Scientist: The surface this binder covers is mainly one face of a helix near the N-terminus of the head-to-tail stopper protein, along with nearby loop and strand residues.

The target sequence is MNEQDVNRLNTWHFILARPSEIILTPRNREKTTGGGWKYVELPPRPPQTLRIIELGMNTTPPILTLTDGKQREVEFWLLGPWDAQIEIDDIWTATDGRVWQVGDIIRDNGYETRALVTERGK

The starting minibinder is MSEEEIRRRAEELSREFRRAAEAGDKERALRLSAEFYLLVEGNGADPSDYYDAFEEMYMTLFRMR

This is the structural model for those sequences.
């Protein structure tokens, strides 16, 4: 088993230690008849097993620049496998009714996908 | 293999993993984590009994990246 395979297995088992089943809804930006733009929701992605990773109490939250130019603090990370189906602007609604959106994606190591998440409308 | 033997071998692997990590031996630490995974999954053990070890190994390897 090569190093990449082992890292992918380690990430997967870390996810399975604290899993969440999350259904992400991708979105496109489309122009309106009034000359502005809006998000249009697309069909939801398949359910995925991901891990929600909270920021540490002593961590300064990173700042996201969202697709519409607004700046938001990261609230938490989603950790997924290397081939997770997660993209910028994806959203999901938590059981408490809060809507989360993906502001950035990090796939720099071939082992895992890290998504930086903020609350929509905050 | 019995659950007791799996647990004993998992403890040995965990100790060797920690030694390799303390020595900065990333390649050995990575190989030992793979042996741990194969021990648990390859013998049909319940992964939930080993989640603390999985978290420790992941976080240790992450810090070594």
């Amino acid at each position: 088993m090569n190093e990449q395979d082992v890292n992918r297995l380690n990430t997967w088992h870390f996810i399975l230690a604290r899993p969440s089943e999350i259904i992400l809804t991708p979105r496109n930006r489309e122009k309106t008849t009034g000359g502005g733009w809006k998000y249009v929701e697309l069909p939801p992605r398949p359910p995925q097993t991901l891990r929600i990773i909270e920021l540490g109490m002593n961590t300064t939250p990173p700042i996201l620049t969202l697709t519409d130019g607004k700046q938001r603090e990261v609230e938490f990370w989603l950790l997924g496998p290397w081939d997770a189906q997660i993209e910028i602007d994806d959203i999901w609604t938590a059981t408490d009714g809060r809507v989360w959106q993906v502001g950035d994606i990090i796939r720099d190591n071939g082992y895992e996908t890290r998504a930086l998440v903020t609350e929509r409308g905050k | 293999m019995s659950e007791e033997e799996i647990r004993r071998r998992a403890e040995e692997l965990s100790r060797e993993f920690r030694r390799a990590a303390e020595a900065g031996d990333k390649e050995r630490a990575l190989r030992l984590s793979a042996e741990f995974y194969l021990l648990v999954e390859g013998n049909g053990a319940d992964p939930s009994d080993y989640y603390d070890a999985f978290e420790e190994m992941y976080m240790t390897l992450f810090r070594m990246r």

Colleague: The binder's second and third helices lie against that face. All structures and binding effects here are computed, with no experimental measurement behind them.

Scientist: How does the design with L38A in helix 2 and E55L in helix 3 fare?

Colleague: It ranks worse than the start. L38 rests against the target's M1, while E55 lies on the target's F14 and A17 and forms a salt bridge with its R51. Alanine shortens one side chain and leucine removes the other's charge. No reliable placement emerges, and either change could be responsible.

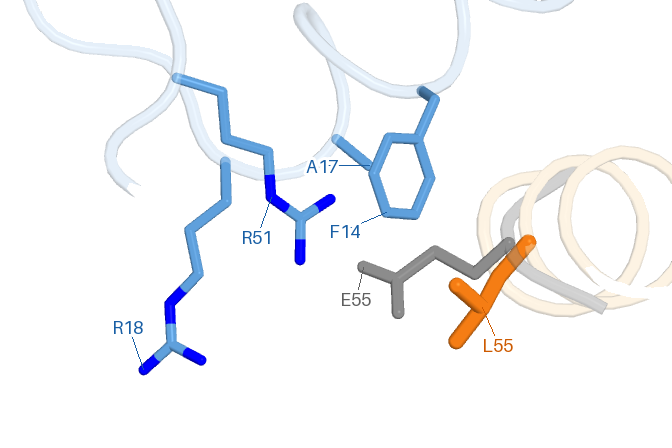
E55L near the target's F14, A17 and R51, with the old side chain gray, the new one orange and target residues blue. Dashes in these pictures mark polar contacts in a single prediction; the discussion ignores those that don't recur across predictions.

Scientist: What about A34E, in helix 2?

Colleague: That ranks better and becomes the running best. Alanine touches only the target's V6. Glutamate keeps that contact, reaches M1 and hydrogen-bonds to its backbone, so the extra reach and polar tip probably suit this end of the site.

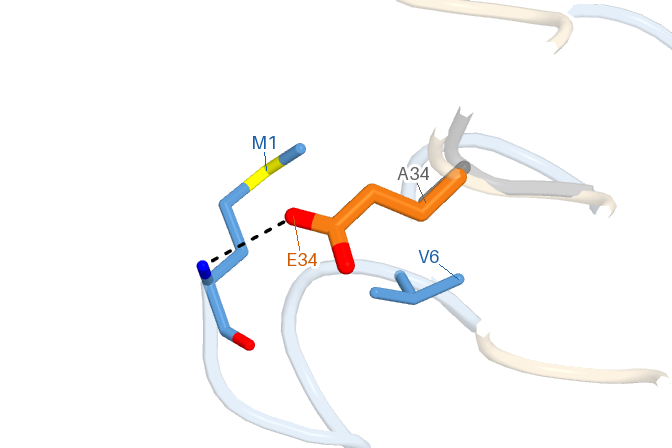
A34E with the target's M1 and V6.

Scientist: And E41A, farther along that helix?

Colleague: It is a far poorer predicted binder. E41 leans on the target's H13 and hydrogen-bonds to it. Alanine is too short to do the same, which may be why the binder finds no clear position.

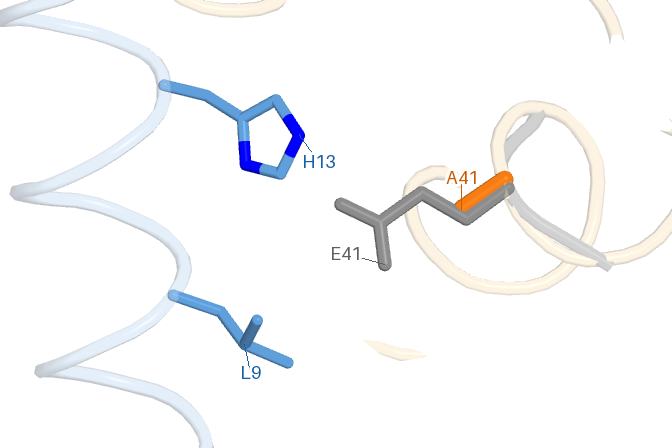
E41A with the target's L9 and H13.

Scientist: Suppose helix 2 takes Y37L.

Colleague: The design falls far behind in the prediction. Tyrosine covers the target's L9 and H13, and with leucine the docking becomes uncertain. A broad, flat ring seems to offer something that a smaller aliphatic group cannot.

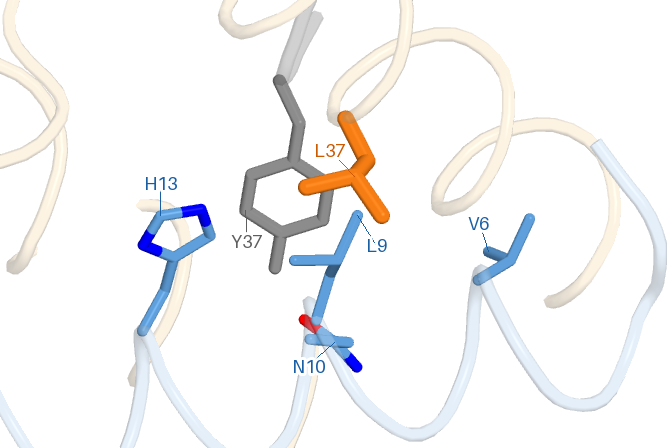
Y37L with the target's V6, L9, N10 and H13.

Scientist: What does F54L do in helix 3?

Colleague: It ranks far worse. F54 sits against the target's H13, and the leucine version has no dependable pose. Both residues are hydrophobic, so that property alone appears insufficient here.

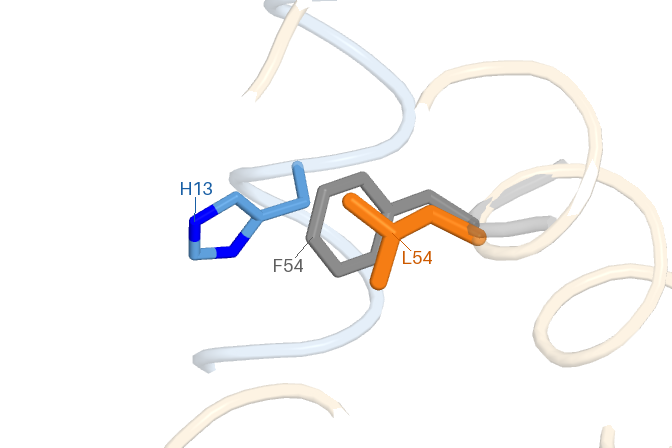
F54L beside the target's H13.

Scientist: How about L30N, E55P and L61K together?

Colleague: They are expected to hurt badly. L30, in helix 2, covers the target's E3 and V6, and L61, in helix 3, just grazes its N10. Asparagine makes a nonpolar contact polar, lysine adds charge, and proline removes E55's acid and may kink its helix. The binder fails to settle, with no single culprit identifiable.

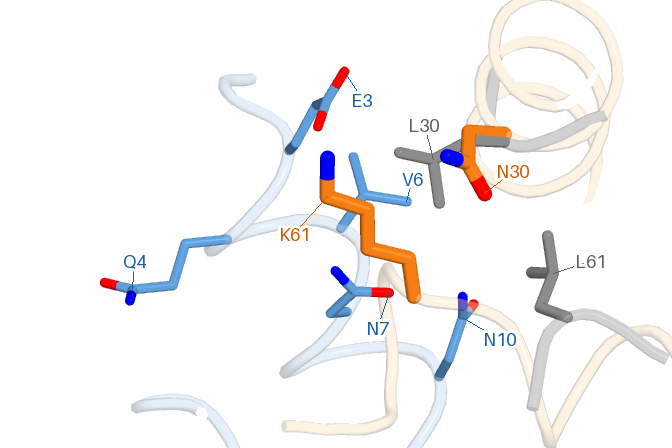
L30N and L61K near the target's E3, V6, N7 and N10.

Scientist: What happens with S48R, in helix 3?

Colleague: It ranks far better and is carried forward. Neither serine nor arginine holds a steady contact with the target in this comparison. The only addition is the binder's E27 approaching the target's E3, a pairing of like charges, so the contacts don't explain the gain.

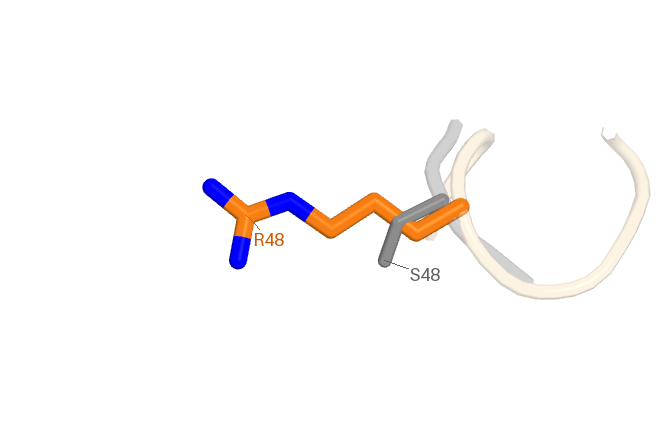
S48R, with no target residue close enough to be drawn.

Scientist: And F54I with F62K, both in helix 3?

Colleague: The ranking is about level, so the running best stays. Isoleucine extends position 54's contact from the target's H13 to F14 and A17. F62 only brushes the target's E112 and R114, whereas lysine forms a salt bridge with E112 and a hydrogen bond with Y111. Other contacts come and go, with E34 losing its backbone hydrogen bond, so gains and losses may cancel.

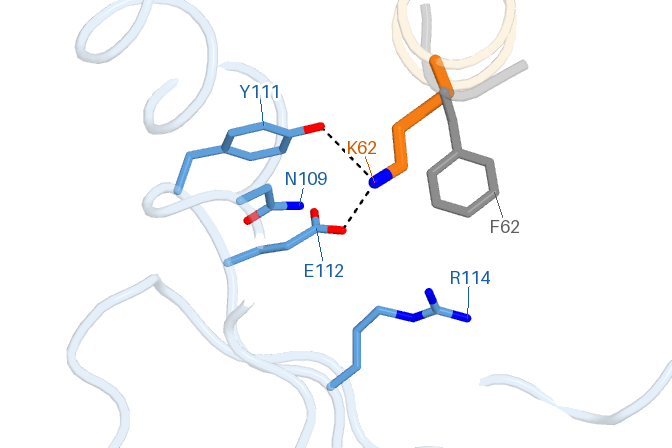
F62K with the target's Y111, E112 and R114.

Scientist: Where do E34D and E55G leave things?

Colleague: Far behind in the prediction, with no trustworthy pose. Aspartate shortens the side chain that reaches the target's M1. Glycine gives up the contacts with its F14, A17 and R51, and tends to loosen helices. These effects can't be separated.

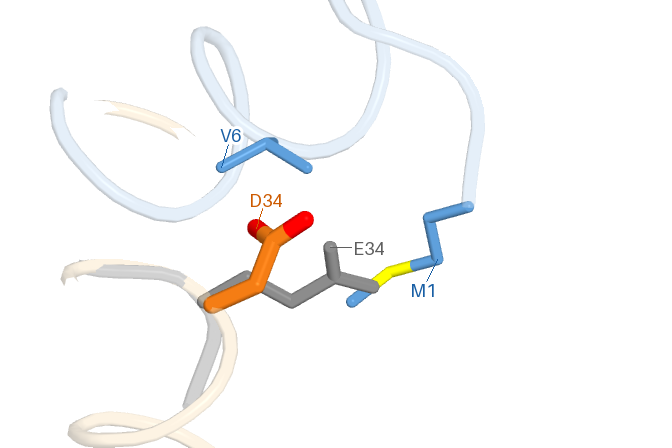
E34D with the target's M1 and V6.

Scientist: What about Y37F paired with F54I?

Colleague: The pair is predicted to boost binding, and both join the running best. Phenylalanine keeps the ring against the target's L9 and H13 and also meets W12, a nonpolar neighbor that may suit a ring without a hydroxyl. Isoleucine again spans H13, F14 and A17. The binder's F36 and V40 close in on H13, and its K26 pairs with the target's E3, though E34's backbone hydrogen bond goes. Neither change earns the credit alone.

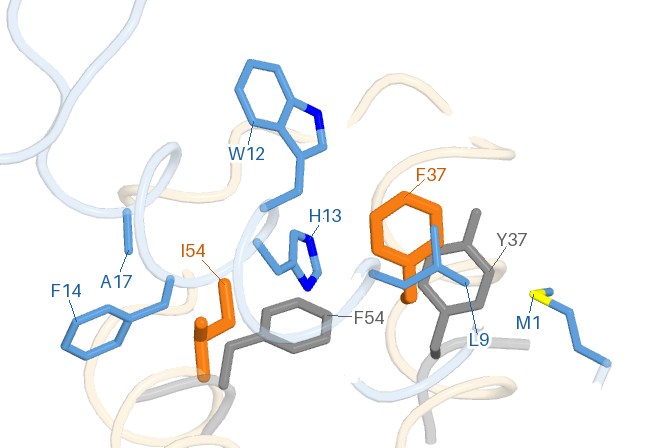
Y37F and F54I with the target's L9, W12, H13, F14 and A17.

Scientist: How do Y51M and Y58K do in helix 3?

Colleague: They rank far worse. Methionine keeps Y51's contact with the target's A17 but loses R18, hydrogen bond included. Y58 lies on the target's T11 and F14 and hydrogen-bonds to E112. Lysine still touches F14, bridges to E112 and hydrogen-bonds to N10 and T11, but in a different pose. Those polar links apparently don't make up for the lost rings.

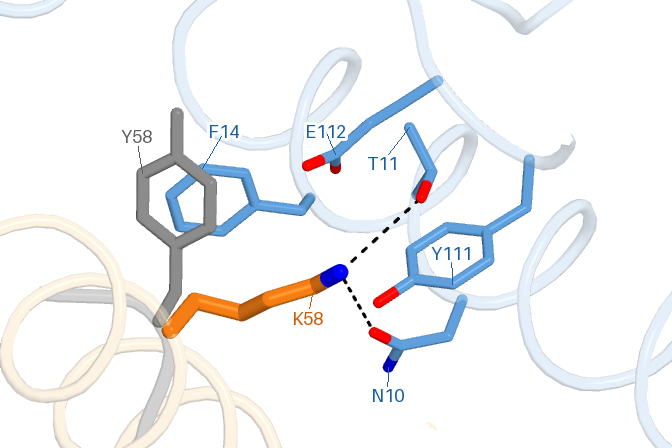
Y58K with the target's N10, T11, F14 and E112, the old binder laid onto the new pose.

Scientist: Take P47S, I54V and F62V, also in helix 3.

Colleague: That makes a far poorer predicted binder, with no definite placement. P47 nestles against the target's H13 and L16, I54 covers H13, F14 and A17, and F62 skims E112. Each replacement is smaller, so lost nonpolar surface is a plausible shared cause.

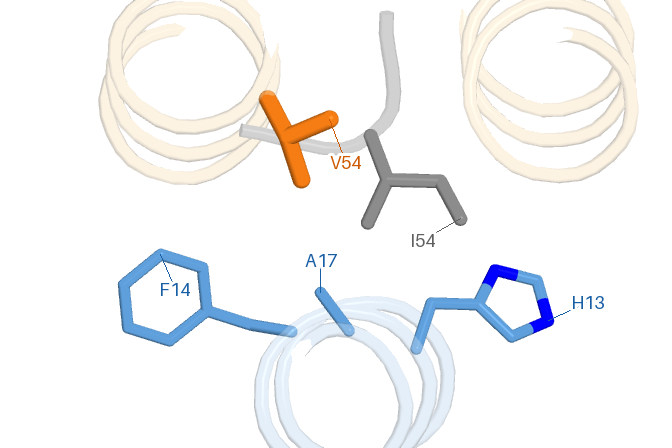
I54V with the target's H13, F14 and A17.

Scientist: And M59F, in the same helix?

Colleague: It ranks about the same and isn't kept. Methionine and phenylalanine both rest on the target's F14, and the ring finds no further partner.

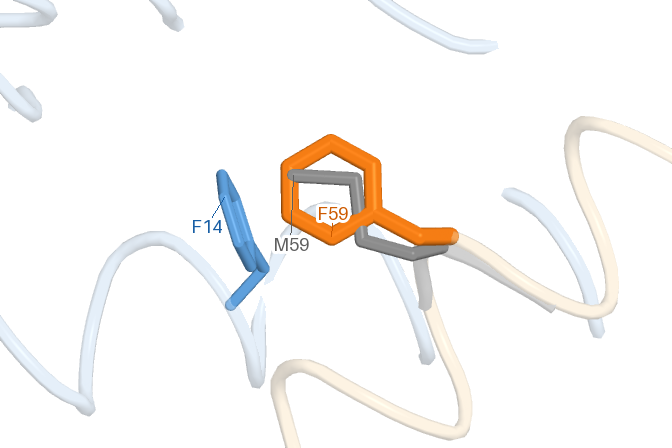
M59F beside the target's F14.

Scientist: What of F37I with R65L, in the binder's tail?

Colleague: They are predicted to diminish binding sharply, and the pose becomes unreliable. F37 spans the target's L9, W12 and H13, while R65 lies against its Y111. Losing the ring at 37 echoes Y37L, though the tail change may contribute.

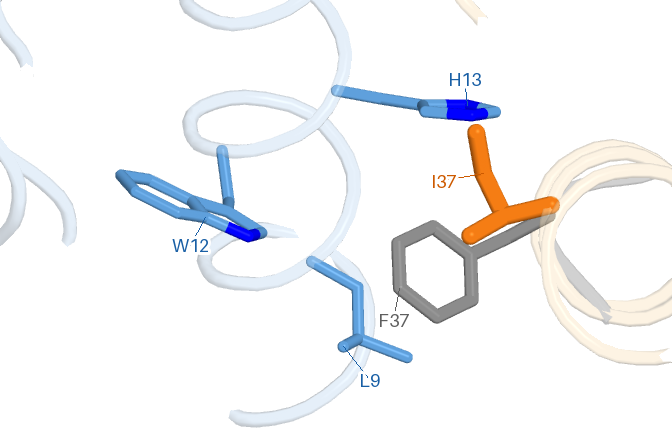
F37I with the target's L9, W12 and H13.

Scientist: How does I54N compare?

Colleague: It ranks far worse. Asparagine abandons the target's H13, F14 and A17 for a hydrogen bond to N10. The binder shifts, pulling L30 off the target's E3 and V6 and breaking K26's salt bridge. Since leucine also fares badly, position 54 probably needs both nonpolar character and a particular shape.

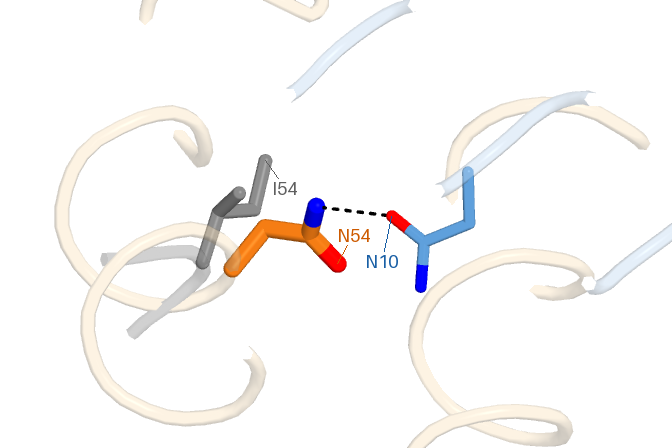
I54N with the target's N10, the old binder laid onto the new pose.

Scientist: What about R48I and Y51S?

Colleague: They come out ahead in the prediction and are both kept. By now R48 lies on the target's A17 and P19, and isoleucine does likewise. Serine gives up Y51's contact with the target's R18 and scarcely reaches A17, while the binder's R65 gains a hydrogen bond to the target's N7. That doesn't clearly explain the improvement, but the tyrosine at 51 looks dispensable.

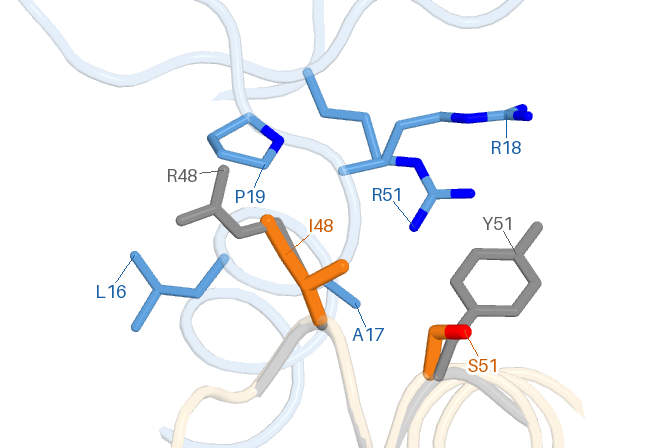
R48I and Y51S with the target's A17, R18 and P19.

Scientist: And E27D, in helix 2, with I48R?

Colleague: The ranking hardly moves, so neither is adopted. Neither acid at 27 holds a lasting target contact. Arginine covers the target's A17 and P19 as isoleucine does, presumably using its hydrocarbon stem.

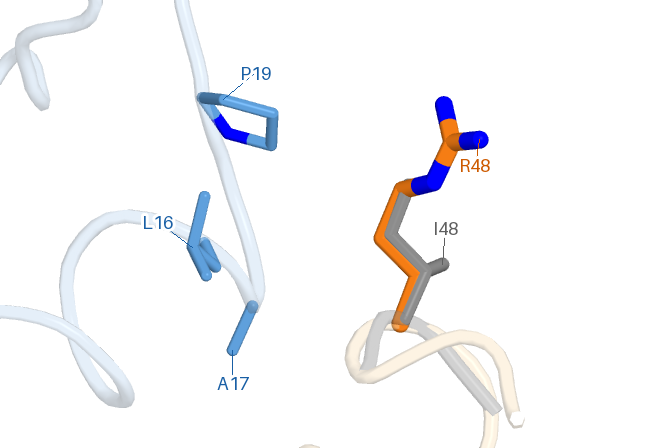
I48R with the target's L16, A17 and P19.

Scientist: What do F36L, in helix 2, and E55D do?

Colleague: They rank about even with the running best, which stands. Aspartate preserves the contact with the target's F14 and the salt bridge to R51. Leucine only grazes the target's H13, where phenylalanine sits snugly. Y58 picks up the target's N10, but S33 loses its hydrogen bond there and E41 leaves H13. So E41's hydrogen bond may not be the whole reason E41A suffers.

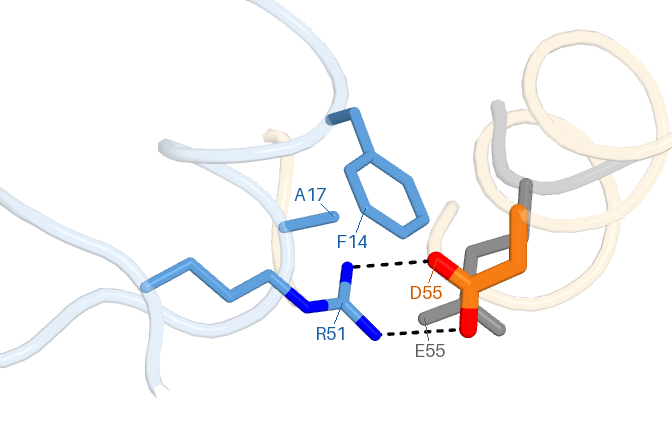
E55D with the target's F14, A17 and R51.

Scientist: How about I48R, M59H and F62K?

Colleague: That is a better predicted binder and becomes the running best. Arginine stays on the target's A17 and P19, and histidine takes methionine's place on F14. F62 touches the target's R114, whereas lysine lies against Y111 and forms a salt bridge with E112, despite R114's positive charge nearby. The bridge may help, but F62K brings no net gain alongside F54I earlier, so the credit stays shared.

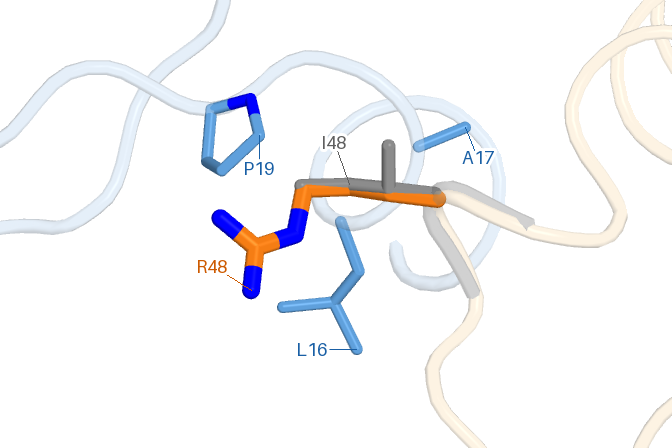
I48R with the target's L16, A17 and P19.

Scientist: Which design is best overall?

Colleague: That one. It carries A34E, Y37F, S48R, Y51S, F54I, M59H and F62K, ranks far better than the start, and has a confidently predicted interface.

Its sequence is MSEEEIRRRAEELSREFRRAAEAGDKERALRLSEEFFLLVEGNGADPRDYSDAIEEMYHTLKRMR

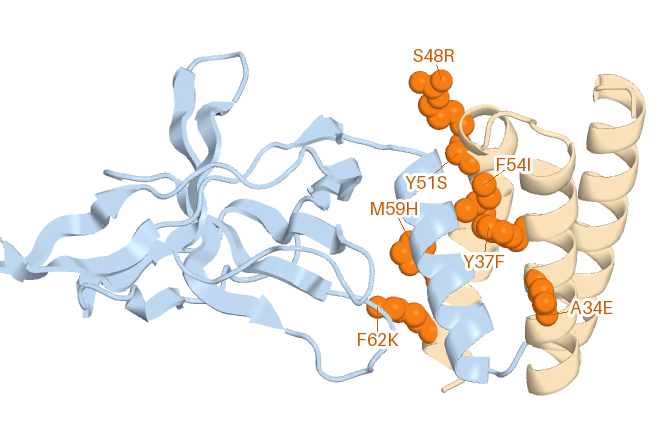
The final complex, with the target pale blue, the binder pale orange and side chains that differ from the start as orange spheres.

Scientist: So what does this target want from a binder?

Colleague: The predictions favor close cover of its helix, especially H13 and F14. That means an aromatic ring at binder position 37, isoleucine or phenylalanine at 54, and glutamate rather than alanine at 41. Arginine or isoleucine at 48 suits the target's A17 and P19, while 51 can be small and 59 accepts several side chains. The binder's L30, P47 and Y58 look worth keeping, though they are only changed in combinations.

Around that core, the favored design has glutamate at 34 toward the target's M1, an acid at 55 facing R51, and lysines at 26 and 62 facing E3 and E112. The predictions argue against aliphatic residues at 37, leucine or asparagine at 54, and, less directly, removing the acid at 55. New polar bonds are not expected to compensate when the core loses its fit.